The binder, a nanobody, covered a mostly helical surface of a bacterial large polyvalent protein-associated domain-containing protein, where a hydrophobic patch lay beside several charged side chains. All structures and outcomes here came from computational prediction, and real binding may differ.

Target sequence: MDEIFHKTFTFAKQLAKGFYFGVWAKSPPQCPAFGGEVVHITREGWEHIIDDTARTRNDVLGRLFTLERAKKLLEEAAAFQDHRERTDLPQKVEYWMFEAVVAEVKIRVVVRSIAGGQKHFLSVVKKGTIEKELV

Starting nanobody: QVQLVESGGGLVQAGGSLRLSCAASGITVRNYAMGWYRQAPGKERELVAGILPGSSSGYYADSVKGRFTISRDNAKNTVYLQMNSLKPEDTAVYYCAAANSVLDGFLYWGQGTQVTVSS

Numbering is sequential along each chain and follows no antibody scheme. At the start, target Phe11, Leu15 and Phe65 lay under the nanobody's framework and its three binding loops, CDR1 to CDR3. Each trial was made from, and compared with, the best design so far, called the incumbent.

## Trial 1

Met34→Val + Gly54→Lys + Ala97→Ile ranked worse than the starting design. In CDR2, Gly54 had made a backbone hydrogen bond to target Lys72. Lys54 bonded to the backbone of target Ala103 instead and brought its positive charge near target Arg69, a plausible source of repulsion. Val34 only grazed target Phe11, and Ile97 gained contact with that ring while binder Leu107 lost it.

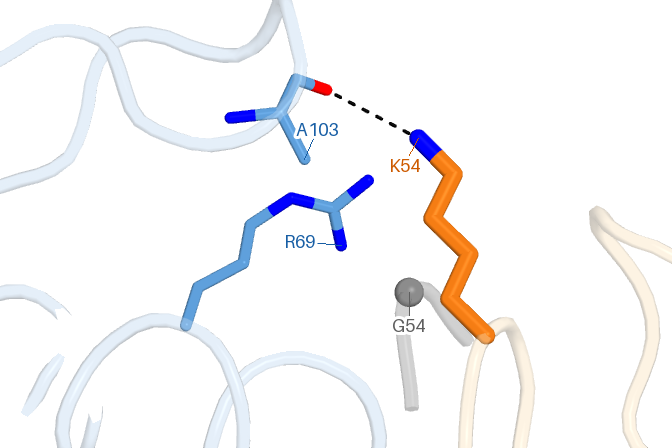
Gly54→Lys beside target Arg69 and Ala103, with the old side chain gray, the new one orange and target residues blue. Here and below, any dashes link polar atoms that lie close in one sampled model; only those that persist from model to model count as bonds in the text.

## Trial 2

Ser56→Thr + Leu107→Ile left predicted binding essentially unchanged, and the starting design stayed. Position 56 lost only a marginal contact with target Glu68. In CDR3, Leu107 had rested against target Lys7 and Phe11 and made a backbone hydrogen bond to Thr8, whereas Ile107 simply leaned on Thr8. The contacts did not explain why those losses cost so little.

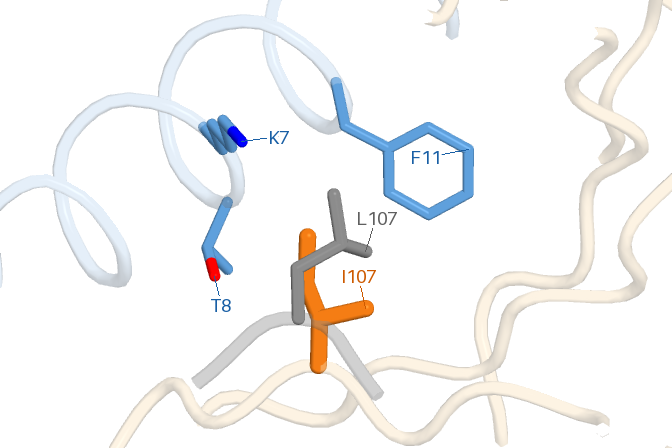
Leu107→Ile with target Lys7, Thr8 and Phe11.

## Trial 3

Ile51→Val + Ser101→Thr ranked about level with the incumbent and was not kept. Either side chain at 51 merely brushed target Leu15. In CDR3, Thr101 retained serine's contact with target Phe65 but not with Leu61, so one small hydroxyl side chain seemed to serve about as well as the other.

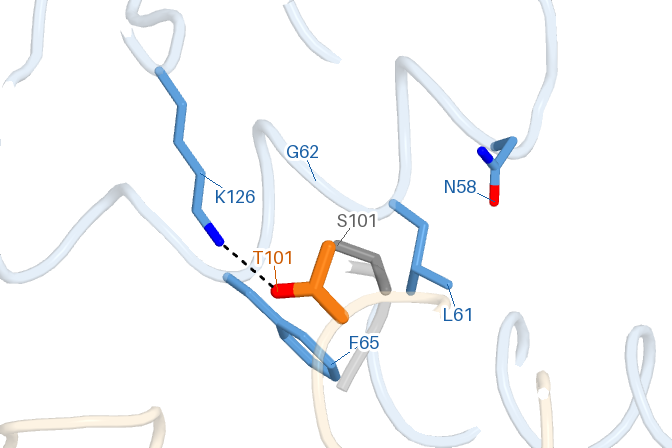
Ser101→Thr among target Asn58, Leu61, Gly62, Phe65 and Lys126.

## Trial 4

With Leu52→Trp + Ala99→Val, predicted binding was greatly reduced. Leu52 in CDR2 had nestled among target Leu15, Ala16, Phe19 and Phe65, and Ala99 in CDR3 against target Phe11 and Phe65. The variant could not be placed reliably on the target. Extra bulk may have crowded the hydrophobic centre, although neither edit was tested alone.

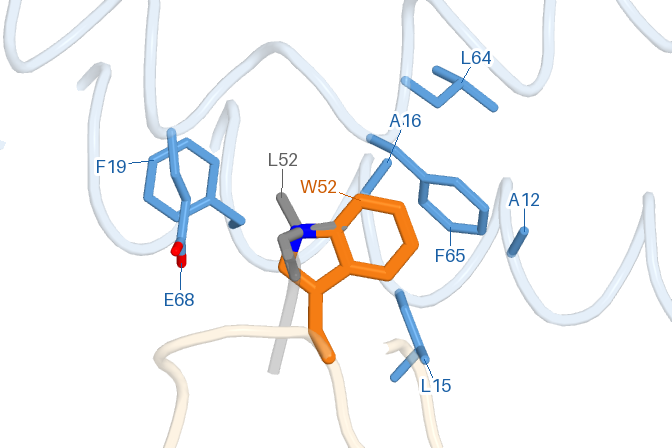
Leu52→Trp with target residues including Leu15, Ala16, Phe19 and Phe65.

## Trial 5

Ile51→Val + Gly54→Ala + Ser56→Asp ranked far better and became the incumbent. Ala54 kept the backbone hydrogen bond to target Lys72 and added packing against Arg69. Nearby, binder Ser55 gained a hydrogen bond to target Glu68, and binder Ser57 reached target Val23. Val51 remained peripheral, and Asp56 had no consistent partner. Alanine's methyl group may have filled a small gap and steadied CDR2, but its share of the gain was not isolated.

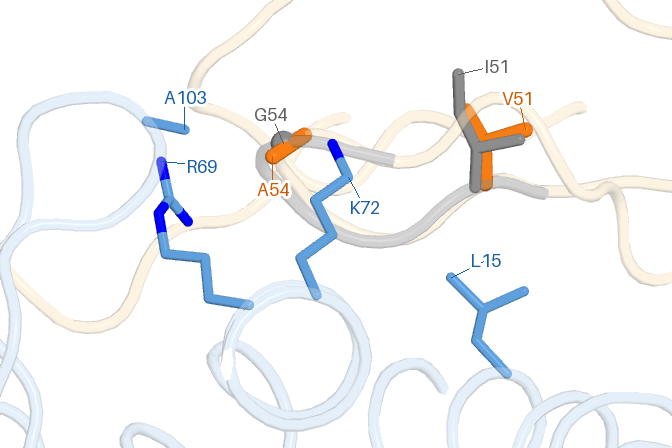
Gly54→Ala and Ile51→Val with target Leu15, Arg69, Lys72 and Ala103.

## Trial 6

Ser101→Asp + Val102→Asp improved predicted binding, and both edits were carried forward. In the incumbent, Ser101 had packed only against target Phe65. Asp101 added contacts with target Leu61 and Gly62 and formed a salt bridge with Lys126, while position 102 lost its faint contact with that lysine. Pairing a carboxylate with the target's positive charge was the likeliest explanation.

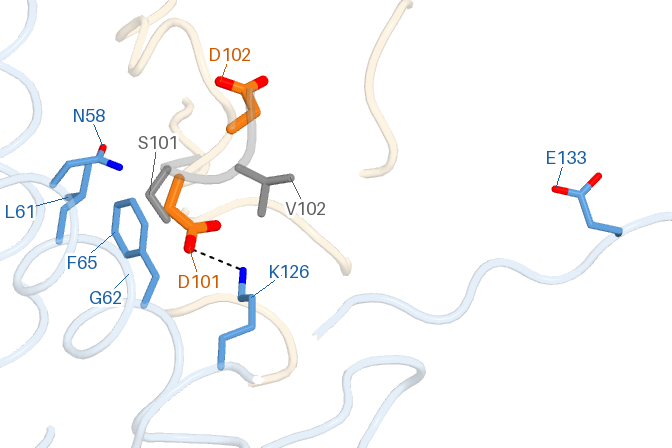
Ser101→Asp + Val102→Asp with target residues including Leu61, Gly62, Phe65 and Lys126.

## Trial 7

Gly50→Trp + Ser55→Arg ranked far worse. Gly50 had lain just within reach of target Leu15, and Ser55 had hydrogen-bonded to target Glu68. No dependable model of the new complex emerged. Arginine can pair with glutamate in principle, but one or both large side chains probably lacked room.

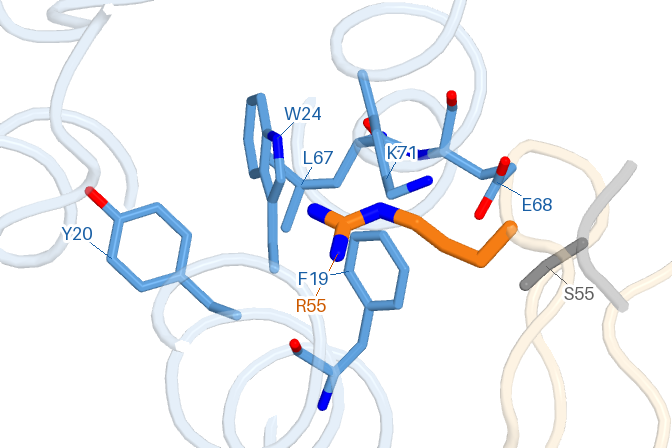
Ser55→Arg, laid onto the earlier design's pose, with target residues including Phe19, Trp24 and Glu68.

## Trial 8

Val51→Ile + Leu52→Asn + Ala54→Ser sharply reduced predicted binding. Asn52 kept target Leu15 and hydrogen-bonded to Glu68, but gave up Ala16 and Phe19. Ser54 traded packing against target Arg69 and the bond to Lys72 for a hydrogen bond to Arg69. Position 51 stayed marginal, while binder Ser55, Ser57 and Tyr59 also lost contacts. The new polar bonds apparently could not replace the lost hydrophobic fit.

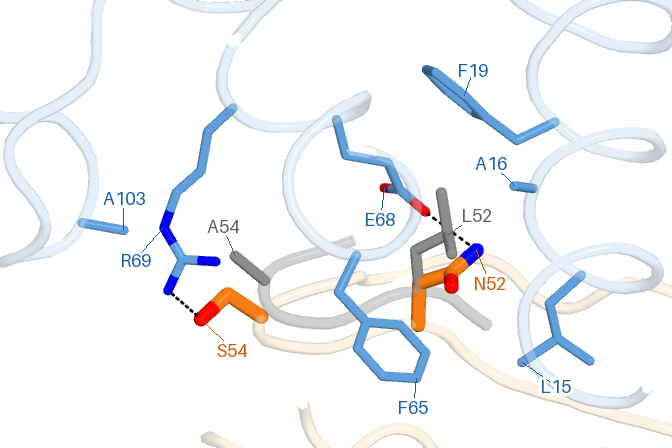
Leu52→Asn and Ala54→Ser with target residues including Leu15, Phe19, Glu68 and Arg69.

## Trial 9

Arg30→Asn + Leu103→Arg ranked better, giving a new incumbent. Arg30 in CDR1 had formed a salt bridge with target Glu104 at the start, but by now had no stable partner, and Asn30 only skimmed target Arg69. Position 103 in CDR3 made no lasting contact before or after, and binder Tyr59 lost its contact with target Gly18. These contacts did not account for the gain.

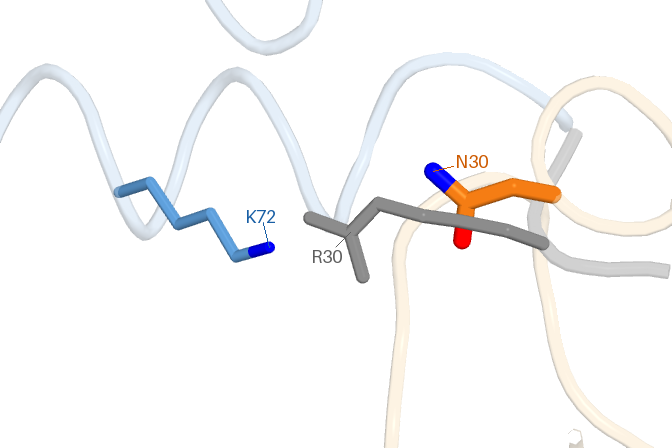
Arg30→Asn shown with target Lys72.

## Trial 10

After Leu52→Val + Tyr59→Gln + Asp101→Tyr, predicted binding was much reduced. Val52 kept leucine's partners and Gln59 extended from target Leu15 to Gly18 and Phe19, though binder Ser57 lost Phe19. Tyr101 lay against target Gly62, Phe65 and Lys126, without aspartate's salt bridge or its backbone hydrogen bond to target Asn58. Losing those polar links may have contributed.

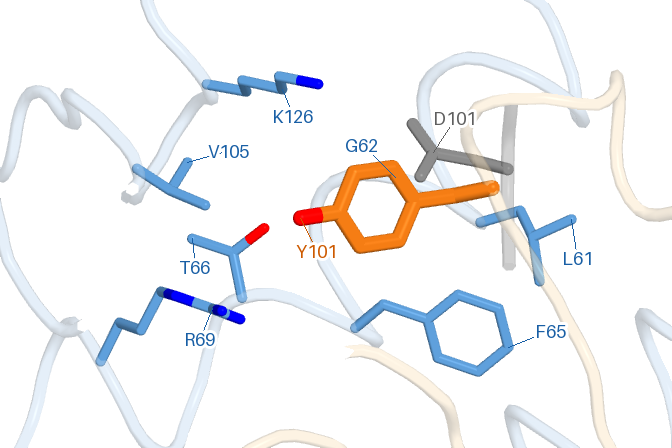
Asp101→Tyr with target residues including Gly62, Phe65 and Lys126.

## Trial 11

Val51→Thr + Pro53→Ala + Asp101→Tyr ranked far worse. Thr51 remained marginal, and Ala53 exchanged proline's packing against target Phe65 for a backbone hydrogen bond to Glu68. Tyr101 contacted only target Phe65. A second large drop with this tyrosine cast suspicion on it, although removing a rigid proline could also have loosened CDR2.

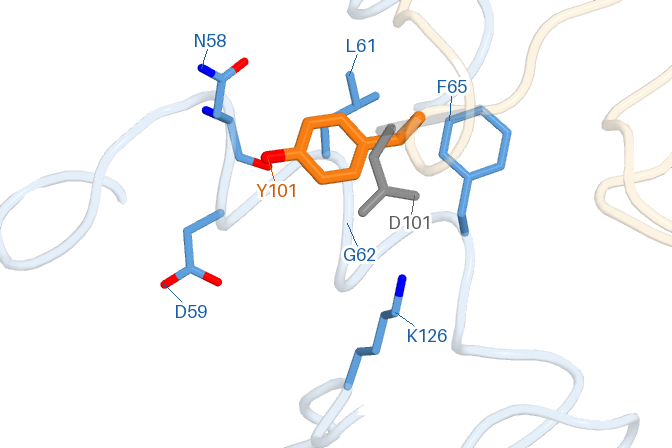
Asp101→Tyr with target residues including Asn58, Phe65 and Lys126.

## Trial 12

Ser57→Gly + Asp101→Asn reduced predicted binding. Without a side chain, position 57 no longer engaged target Phe19 and Val23. Asn101, similar to aspartate in shape but neutral, kept target Leu61 and Gly62, lost the bond to Asn58 and offered Lys126 a hydrogen bond in place of the salt bridge. This suggested that the charge mattered, though the glycine could equally have been responsible.

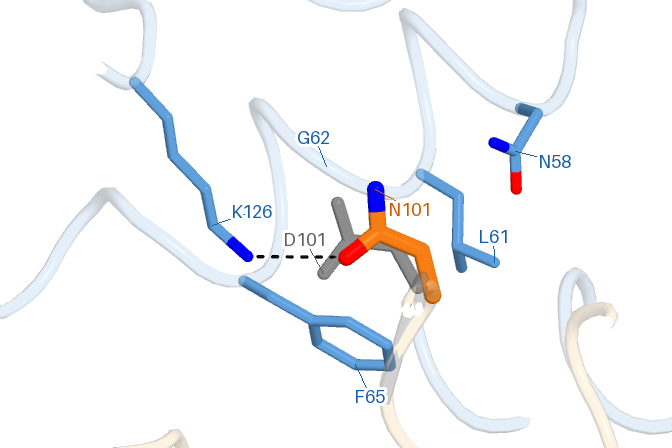
Asp101→Asn among target Asn58, Leu61, Gly62, Phe65 and Lys126.

## Trial 13

The variant Gly50→Val + Ala54→Arg ranked far worse. Its placement was too uncertain for new contacts to be read. Ala54 had sat against target Arg69 and Lys72, where an arginine would probably be repelled. Valine may also have crowded target Leu15, which Gly50 had only just reached.

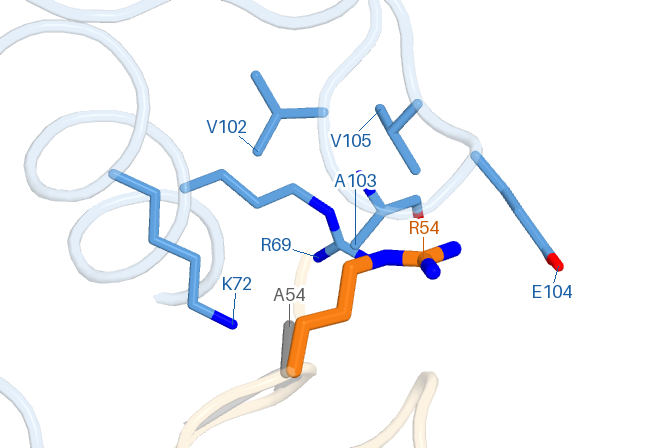
Ala54→Arg, laid onto the earlier design's pose, with target residues including Arg69, Lys72 and Glu104.

## Trial 14

Ser55→Lys + Asp104→Asn brought a large reduction in predicted binding. Lys55 still touched target Glu68, but lost serine's hydrogen bond and made no salt bridge, while binder Ser57 parted from target Val23. Position 104 in CDR3 was peripheral before and after. An opposite charge near Glu68 seemed no substitute for a short, well-placed hydroxyl.

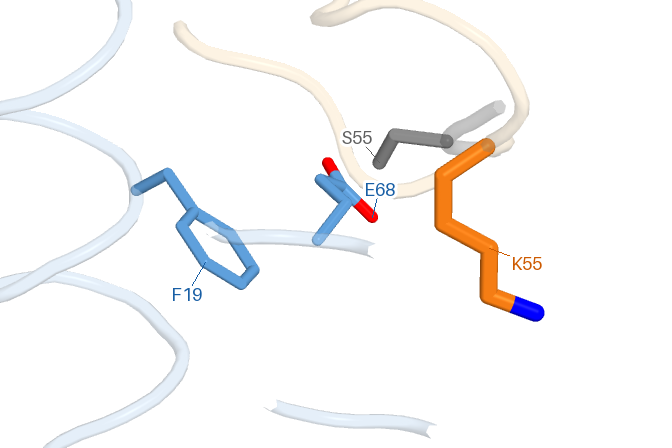
Ser55→Lys with target Phe19 and Glu68.

## Trial 15

Leu52→Phe + Tyr59→His ranked worse. Phe52 kept leucine's contacts and added target Phe65 and Glu68, while His59 kept target Leu15 and gained Phe19 and a hydrogen bond to Glu68. However, binder Ala54 lost both target Arg69 and Lys72, and binder Ser55 no longer packed against Glu68. The local gains may have come at the price of displacing the neighbouring part of CDR2.

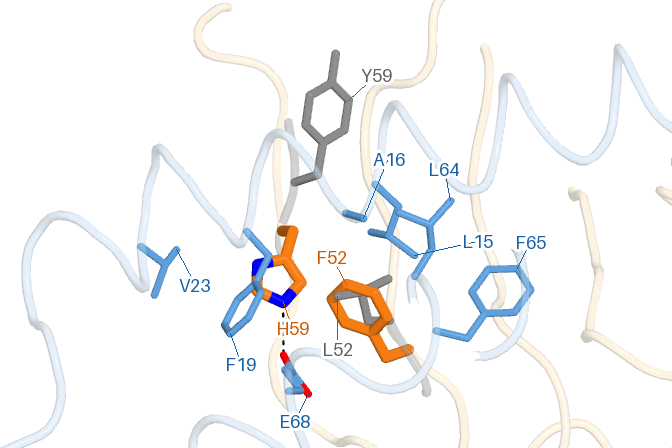
Leu52→Phe + Tyr59→His with target residues including Leu15, Phe19, Phe65 and Glu68.

## Trial 16

With Ser55→Asn + Tyr59→Thr + Asp101→Trp, predicted binding was strongly reduced. Asn55 lacked the hydrogen bond to target Glu68, and Thr59 shifted from target Leu15 to Gly18 and Phe19. Trp101 spread across target Phe65, Thr66, Arg69, Val105 and Lys126, but forfeited the salt bridge and the bond to Asn58. Broader coverage apparently did not compensate for the missing polar interactions.

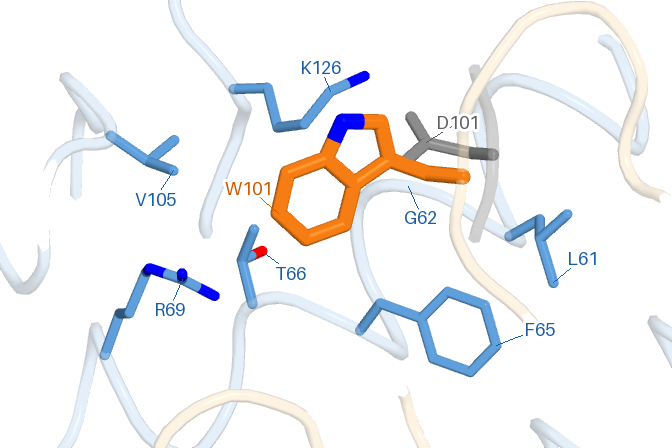
Asp101→Trp with target residues including Phe65, Thr66, Arg69, Val105 and Lys126.

## The resulting design

The best design came from trial 9 and ranked far better than the start. It carried Arg30→Asn + Ile51→Val + Gly54→Ala + Ser56→Asp + Ser101→Asp + Val102→Asp + Leu103→Arg, and its interface was predicted with confidence.

Final nanobody: QVQLVESGGGLVQAGGSLRLSCAASGITVNNYAMGWYRQAPGKERELVAGVLPASDSGYYADSVKGRFTISRDNAKNTVYLQMNSLKPEDTAVYYCAAANDDRDGFLYWGQGTQVTVSS

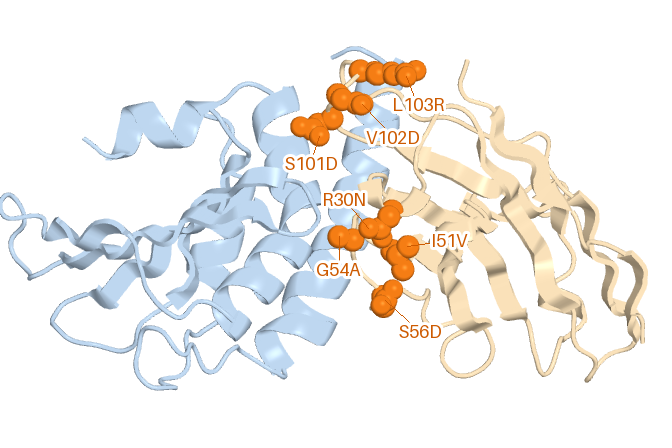
The whole final complex, with the target pale blue, the binder pale orange and side chains that differ from the start as orange spheres.

## What the predictions favored

The predictions favored a close hydrophobic fit over the target's helices. Binder Ala33, Tyr37, Leu47, Ala99 and Leu107 surrounded target Phe11, while binder Ala33, Pro53 and Ala99 covered target Phe65. Binder Leu52, Ser57 and Tyr59 shared the patch formed by target Leu15, Ala16, Phe19 and Val23, and binder Gly105 and Leu107 made backbone hydrogen bonds to target Thr8. A medium aliphatic side chain appeared best at binder position 52, since variants with valine, asparagine, phenylalanine or tryptophan all ranked below those with leucine.

Around that centre, the predictions favored short binder side chains with specific partners: alanine at 54 beside target Arg69 and Lys72, serine at 55 bonded to target Glu68, and aspartate at 101 paired with target Lys126. They argued against added bulk at binder positions 50, 52 and 99, long positive side chains at 54 or 55, and aromatic or neutral replacements for Asp101. Because every trial combined edits, these preferences for single positions remained inferences.